# A minibinder at the loops of a hydrolase

An arginine projected from a loop of the target, a hydrolase, and met strand, loop and helix residues of a 64-residue minibinder. All structures and binding outcomes described here were computed, and none has been checked by experiment.

Target sequence: MTIFFTSDTHFGDHRVLNIWRRPYGSVDEMNEAIIARWNARVRPDDEIWHLGDFAAGTRSAQAILARLNGRKHLVTGNNDGSGVRELPWASVQAYAELTVEGTMLVLCHYPFRTWNRINRGSVNLHGHSHGRLGPMKRQFDVGVDAQGFQPVTLSELLGNARNSKNTRTPARNTRD

Starting binder sequence: DLLSRFNVYPLYTKDFDGKDIESPILVDKDASKEEKEELLEIVKERSPDEPEQYEKVKKKILSD

Structure prediction before any mutation:
Amino acid sequence: MTIFFTSDTHFGDHRVLNIWRRPYGSVDEMNEAIIARWNARVRPDDEIWHLGDFAAGTRSAQAILARLNGRKHLVTGNNDGSGVRELPWASVQAYAELTVEGTMLVLCHYPFRTWNRINRGSVNLHGHSHGRLGPMKRQFDVGVDAQGFQPVTLSELLGNARNSKNTRTPARNTRD
Amino acid sequence: DLLSRFNVYPLYTKDFDGKDIESPILVDKDASKEEKEELLEIVKERSPDEPEQYEKVKKKILSD
């Protein structure tokens, strides 16, 4: 069982293709690519935390969530309406704390300026910034724009910190 | 609800295009004045180019 993180998938959202310059010719192409990359890494018995802005529109969200592998948790973003929040998530909250391999994580859609136990080595995982926020110590944008349109693990995020100029998967851990 | 343990103070930072991105601060509702002051040193360190925003939030945090 592996724990994954992702955010800002914006399934079904035509606007994000231009706004964030996503490399897809249509919203359908985008949806299928993100679903494929999610399911290539996340197994049915794995766990995944989605840090918000899941989808535009309830019908596409419902159909897409049913196709995605894993036990899925939602940390709500500013665009997650009641239709999205009421889908069969394993849990729904605006904020979460969890420990993964001895590291305390603080999860929110927004990047915090400071967060709980920051002076004790806790790590902030967030979305919202779409890869446009400069890197900061122990803070990571897990959104698809920042992570090559695939879910990531804490180990991968910490490994990428040595190359902190970009949100790219490290070459030594590249394939899935 | 874990978030209900905290007061949430909005701040903004700049992205690569100079656009504001919300970057809030959490302060435990039970934080002592000493704990708040320790937090504010970290906030100041992480906000070197935003002195007006820092002073505004400092006043709010210490008054709560």

That arginine was the target's Arg113. The binder's Ser23 and Pro24 hydrogen-bonded to its backbone, and Glu50 formed a salt bridge with its side chain. Elsewhere, the binder reached the target's Tyr95 and Arg132 and laid its helix against Thr114.

Each round made one mutation in the binder and compared the variant with the reference, meaning the best design up to that point.

## Around Arg113 and the helix edge

Round 1 put valine in place of Thr13, a strand residue that only grazed the target's Arg113 and Leu133. Set against the starting design, the variant showed superior predicted binding and became the reference. Val13 rested against Arg113, probably because exchanging a hydroxyl for a methyl suited the arginine's hydrocarbon stem. The binder's hydrogen bonds to Arg113 also changed, with Arg46 gaining one while Tyr12 and Ser47 lost theirs, and Leu26 reached the target's Trp115.

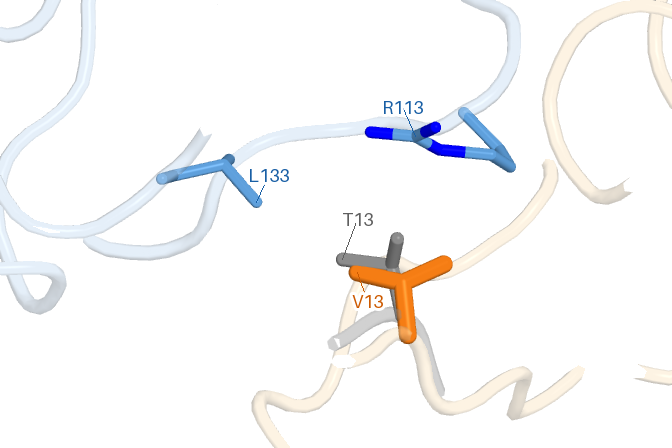
Valine (orange) in place of the binder's Thr13 (gray), with the target's Arg113 and Leu133 in blue. These views use one predicted model apiece and draw its polar contacts as dashes; the text follows the consensus of the predictions, so the two can differ.

Round 2 tried asparagine in place of Glu38, a helix residue in faint contact with the target's Asn119. The mutant was expected to bind much as the reference did and was not kept. Asn38 had no lasting contact with the target, which suggested that the original one contributed little.

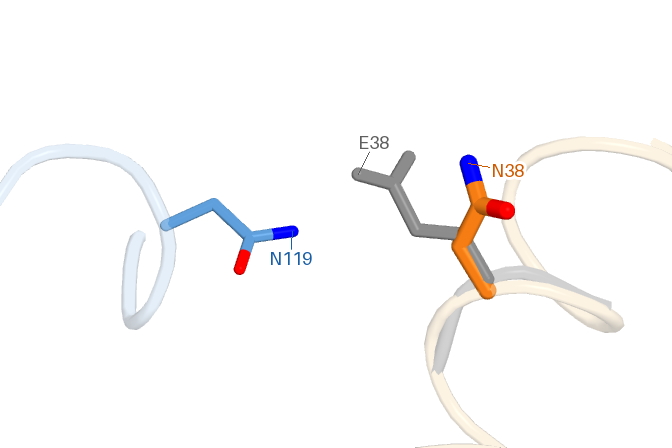
Asparagine in place of Glu38, with the target's Asn119.

## Along the backbone of the target loop

Round 3 placed glutamine in place of Pro24, a loop residue that lay against the target's Phe112 and shared a backbone hydrogen bond with Arg113. Modeling suggested that the binder lost a great deal of affinity. Gln24 added contacts with the target's Tyr110 and Pro111, but the binder shifted, and its Leu3, Phe6 and Ser23 each lost an interaction. The longer, polar side chain apparently could not be housed without disturbing the wider fit.

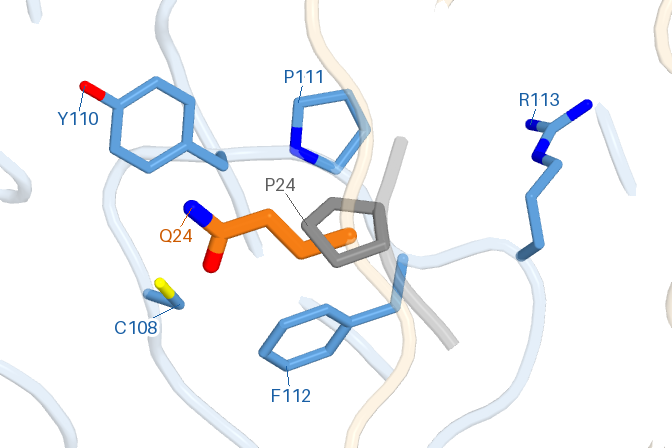
Glutamine in place of Pro24, with the target's Tyr110, Pro111, Phe112 and Arg113.

Round 4 introduced glutamate in place of Ser23, a loop residue that hydrogen-bonded to the backbone of the target's Pro111 and Arg113. Following this mutation, the modeled complex was less stable. Glu23 formed a salt bridge and a backbone hydrogen bond with Arg113, while the binder's Val13 lost contact with that residue. A carboxylate cannot donate hydrogen bonds as a hydroxyl does, and the new charge pair seemingly failed to compensate.

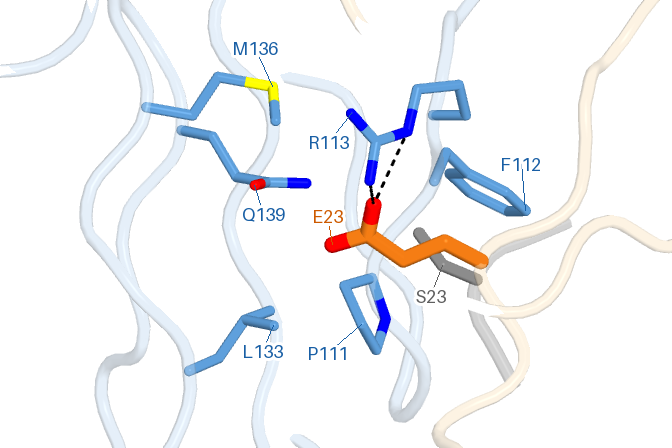
Glutamate in place of Ser23, with the target's Pro111, Phe112 and Arg113.

Round 5 tested phenylalanine in place of Leu26, a strand residue nestled against the target's Tyr95, Phe112 and Trp115 and paired through its backbone with Thr114. The predicted interaction suffered badly. Phe26 still met Tyr95 and Phe112, but lost both Trp115 and the backbone hydrogen bond. The rigid ring was probably too bulky to let the strand sit properly.

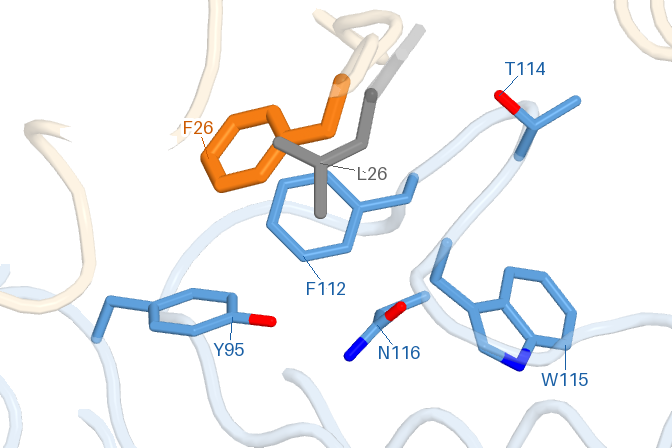
Phenylalanine in place of Leu26, with the target's Tyr95, Phe112, Thr114 and Trp115.

Round 6 put aspartate in place of Glu22, a strand residue that brushed the target's Tyr110 and Pro111. Computed affinity showed no real departure from the reference, which stayed as it was. Asp22 settled against Tyr110, while the binder's Arg46 lost a hydrogen bond to the backbone of Arg113. The length of this acidic side chain appeared to matter little.

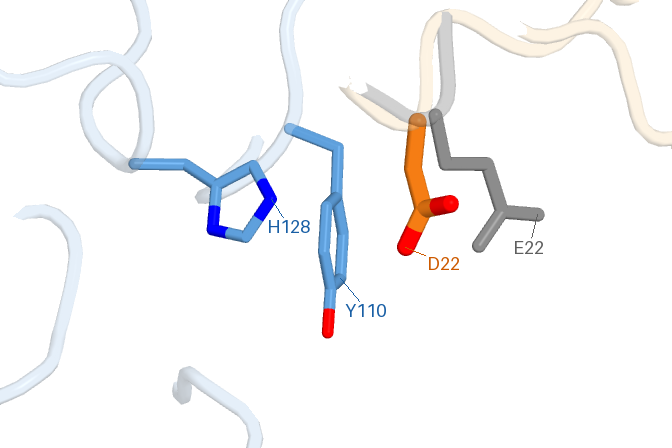
Aspartate in place of Glu22, with the target's Tyr110 and His128.

Round 7 tried arginine in place of Leu26, the residue lying against the target's Tyr95, Phe112 and Trp115. Compared with the reference, the variant was far inferior in predicted binding. It could not be placed reliably on the target, so its contacts were unknown. A long, charged side chain plausibly fitted poorly where a compact hydrocarbon had met aromatic rings.

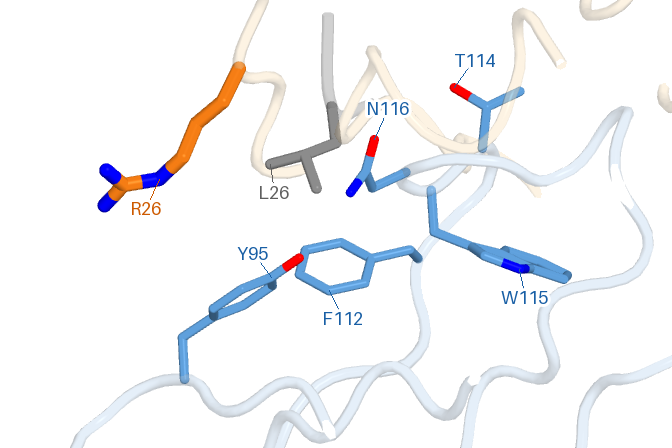
Arginine in place of Leu26, overlaid on the reference pose, with the target's Tyr95, Phe112 and Trp115.

## The surfaces by Arg132 and Arg113

Round 8 introduced aspartate in place of Phe16, a loop residue that covered the target's Arg132, Leu133 and Gly134 and shared a backbone hydrogen bond with Arg132. The mutant was predicted to bind about as avidly as the reference and was set aside. Asp16 kept only the contacts with Arg132, against which the binder's Asp17 now also packed. The backbone bond may have mattered more than the ring, or attraction to the arginine may have offset the lost packing.

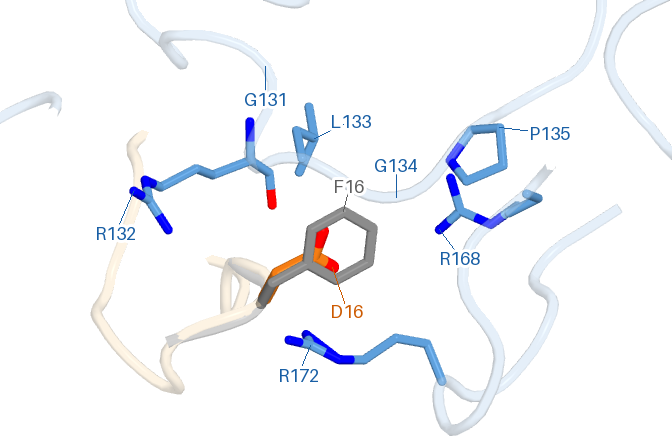
Aspartate in place of Phe16, with the target's Arg132, Leu133 and Gly134.

Round 9 tested phenylalanine in place of Leu11, a loop residue that leaned on the target's Arg113. Modeling indicated that the binder gained affinity, and this variant, which also carried Val13, became the reference. Phe11 kept the same partner, while the binder's Glu22 and Pro24 gained contact with the target's Tyr110. Aromatic rings can interact favorably with arginine's flat, charged end, a possible reason for the gain.

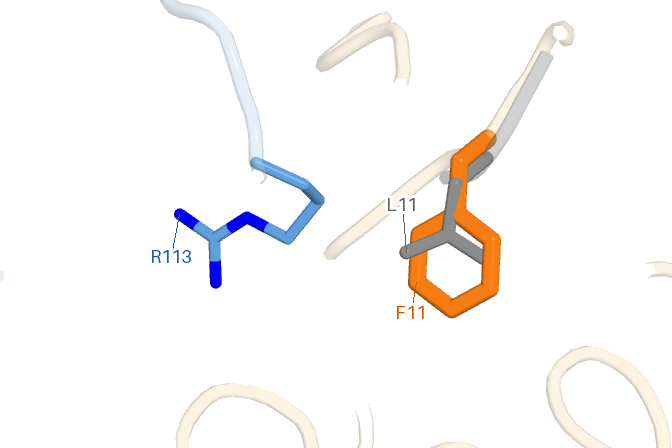
Phenylalanine in place of Leu11, with the target's Arg113.

Round 10 put threonine in place of Ile21, a strand residue in contact with the target's Ser129 and Leu133. Afterward the computed complex was about equally stable, and the reference stood. Thr21 only skimmed the target's Pro111 and His128, so the isoleucine's packing seemed dispensable.

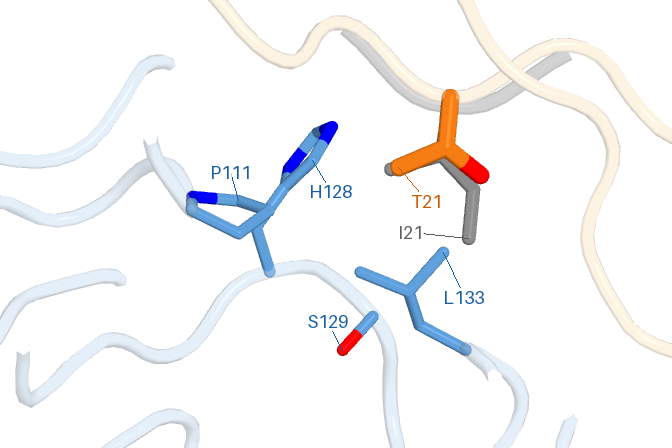
Threonine in place of Ile21, with the target's Pro111, His128, Ser129 and Leu133.

## The aromatic cluster and the helix face

Round 11 again tried arginine in place of Leu26, now alongside Phe11. The leucine had still touched the target's Tyr95, Phe112 and Trp115 and paired with the backbone of Thr114. The modeled interaction suffered severely. Once more no dependable binding arrangement emerged, consistent with a site that demanded both modest size and nonpolar character.

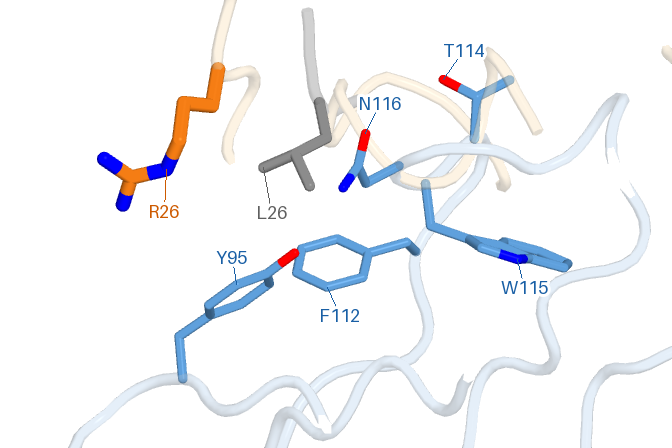
Arginine in place of Leu26, overlaid on the reference pose, with the target's Tyr95, Phe112, Thr114 and Trp115.

Round 12 introduced threonine in place of Arg46, a helix residue that touched the target's Met136 and made a backbone hydrogen bond to Arg113. Predicted affinity showed an improvement, and Thr46 joined Val13 and Phe11 in the reference. It preserved both contacts and added a hydrogen bond to Arg113. Elsewhere, the binder's Leu26 gained a hydrogen bond to the target's Thr114, and Phe6 parted from Tyr95. A small, neutral hydroxyl group probably made a better neighbor for Arg113 than another positive charge.

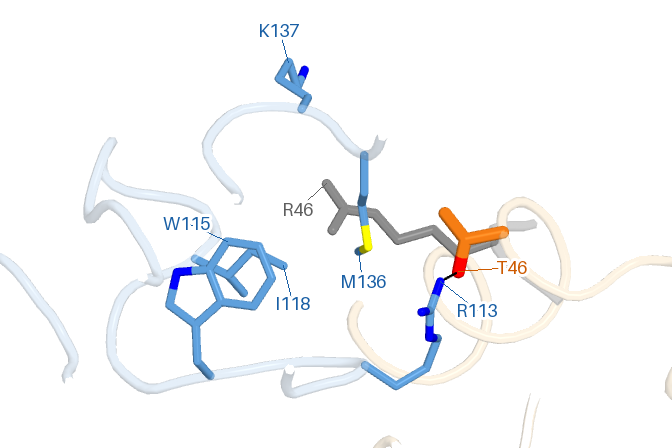
Threonine in place of Arg46, with the target's Arg113, Trp115 and Met136.

Round 13 tested glutamine in place of Glu38, on the helix and just within reach of the target's Asn119. Set against the reference, the variant was essentially indistinguishable in predicted binding and was not adopted. Gln38 touched Asn119 just as lightly. As with asparagine, removing the charge seemed to be of little consequence.

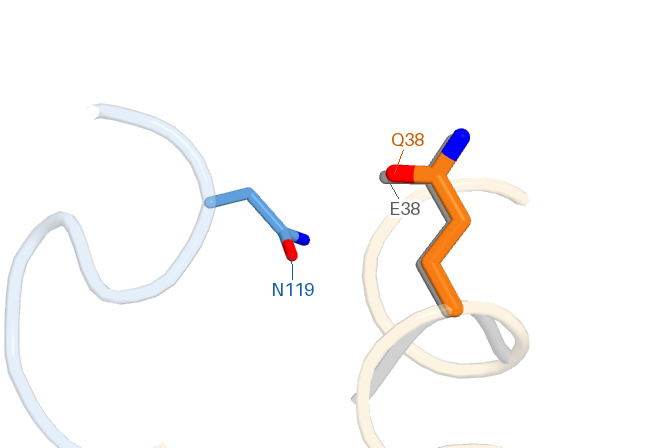
Glutamine in place of Glu38, with the target's Asn119.

Round 14 put alanine in place of Ile42, which extended from the helix onto the target's Thr114 and Ile118. The mutant was expected to bind less avidly than the reference. Ala42 made no consistent contact, and the binder's Thr46 lost a hydrogen bond to Arg113. A methyl group was probably too short to support the helix against the target.

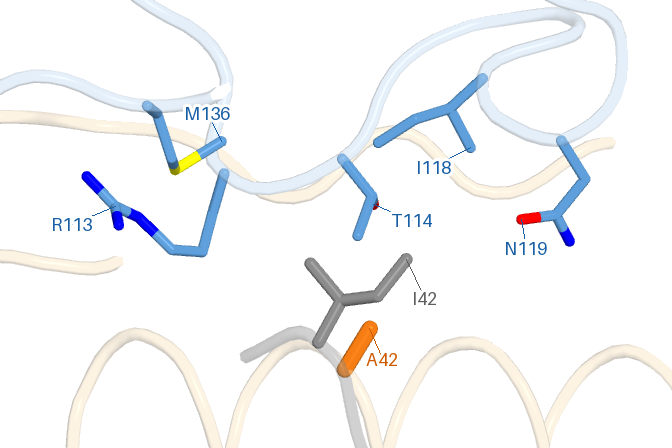
Alanine in place of Ile42, with the target's Arg113, Thr114 and Ile118.

Round 15 tried leucine in place of Phe6, a first-strand residue resting on the target's Asn116. Following the mutation, the predicted complex was about as stable as before, and Phe6 was retained. Leu6 also reached Asn116, and the binder's Ile21 picked up the target's Pro111. This contact apparently did not require an aromatic ring.

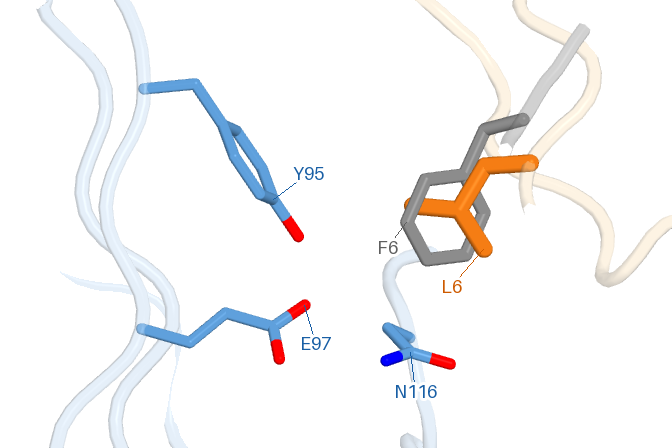
Leucine in place of Phe6, with the target's Tyr95, Glu97 and Asn116.

## Facing Tyr110, Phe112 and Arg132

Round 16 introduced proline in place of Glu22, which lay against the target's Tyr110. The computed interaction was largely unaffected, so the reference did not change. Pro22 held that contact, and the binder's Ile21 gained packing with the target's Pro111 and His128 as Ser23 lost its packing with Pro111. The position seemed to have no particular need for an acid.

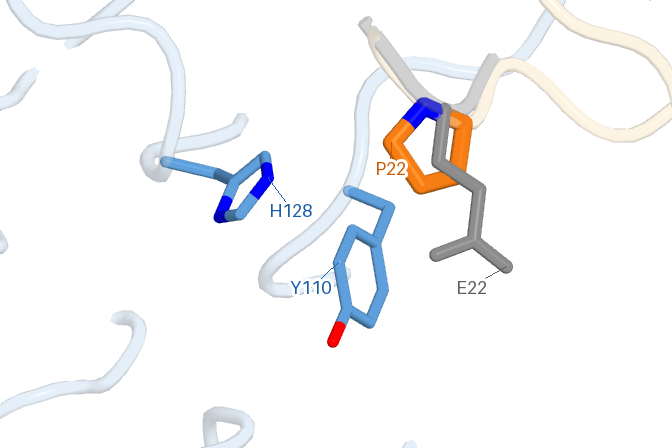
Proline in place of Glu22, with the target's Tyr110 and His128.

Round 17 tested alanine in place of Pro24, which now touched the target's Tyr110 and Phe112 besides bonding to the backbone of Arg113. Modeling suggested that the binder retained its affinity, and the proline stayed. Ala24 kept Phe112 and the backbone bond. The binder's Ser23, Val43 and Thr46 lost interactions with Arg113, perhaps balanced by Val13 reaching the target's Leu133 and Asp15 forming a salt bridge with Arg132. A small nonpolar residue appeared sufficient, even without proline's ring.

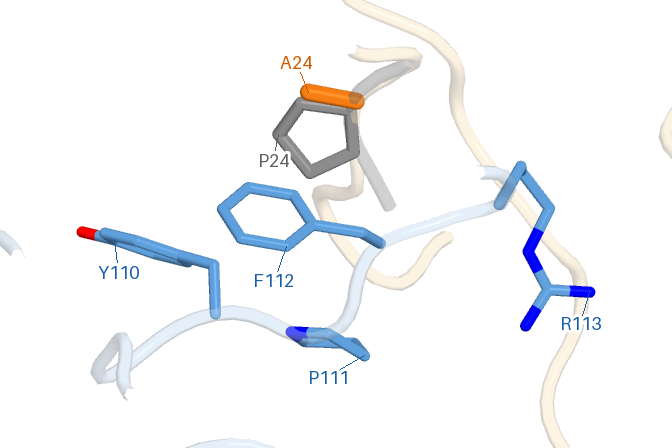
Alanine in place of Pro24, with the target's Tyr110, Pro111, Phe112 and Arg113.

Round 18 put arginine in place of Asp17, a loop residue that formed a salt bridge with the target's Arg132. Predicted affinity did not depart appreciably from the reference, and the mutation was not carried forward. Arg17 lay against Arg132 despite their like charges. The contacts did not explain this tolerance, although surface salt bridges often contribute little in water.

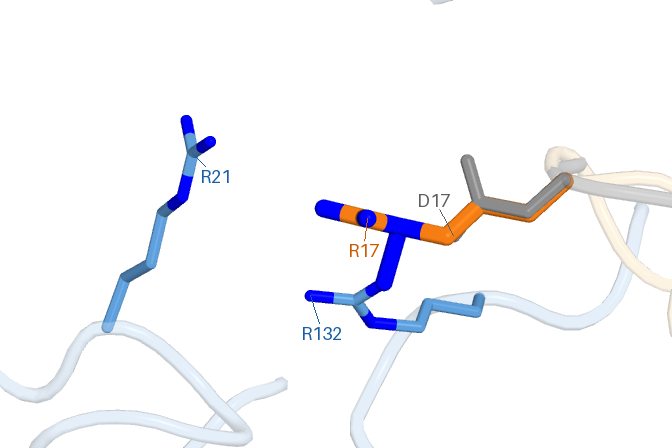
Arginine in place of Asp17, with the target's Arg21 and Arg132.

Round 19 tried aspartate in place of Pro24, the loop residue next to the target's Tyr110, Phe112 and Arg113. Against the reference, the variant's computed binding was far inferior. Asp24 kept the backbone bond but left both aromatic rings. The binder shifted, and its Ser23 and Val43 lost interactions with Arg113. Taken with glutamine and alanine, this suggested a position suited to small nonpolar side chains and intolerant of strongly polar ones.

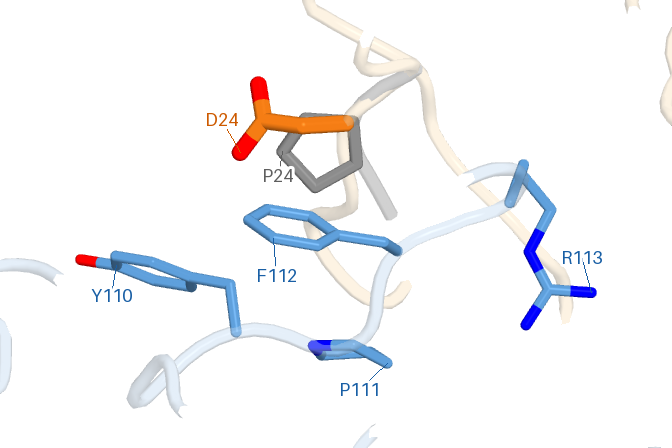
Aspartate in place of Pro24, with the target's Tyr110, Pro111, Phe112 and Arg113.

## The interface as a whole

The best design carried phenylalanine in place of Leu11, valine in place of Thr13 and threonine in place of Arg46. Its predicted binding ranked far above that of the starting design, and its interface was modeled with confidence.

Final binder sequence: DLLSRFNVYPFYVKDFDGKDIESPILVDKDASKEEKEELLEIVKETSPDEPEQYEKVKKKILSD

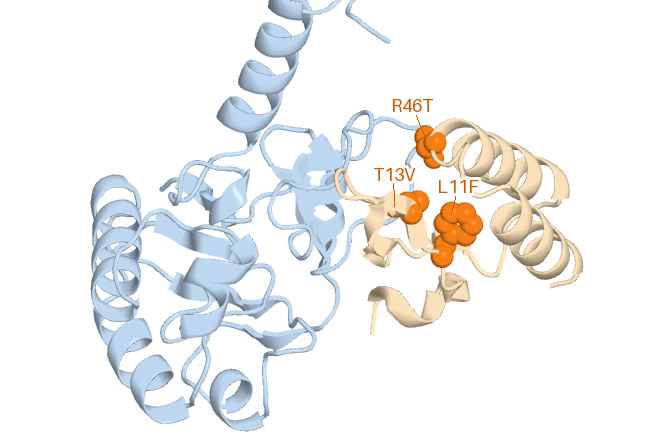
The final complex, with the target in pale blue, the binder in pale orange and the side chains that differ from the start as orange spheres.

The predictions favored a binder that surrounded the target's Arg113 with an aromatic ring at position 11, a nonpolar side chain at 13, and small hydroxyl-bearing residues at 23 and 46. They also favored backbone pairing with that target loop, supported by proline or alanine at binder position 24 and by leucine at 26, against the target's Tyr95, Phe112 and Trp115. On the binder's helix, they preferred isoleucine's reach at 42 to span the gap to the target's Thr114 and Ile118.

Binder positions 6, 16, 17, 21, 22 and 38 accepted the mutations tried with little predicted effect. The choices to avoid were phenylalanine or arginine at 26 and glutamine or aspartate at 24, which brought the largest predicted losses, followed by glutamate at 23 and alanine at 42.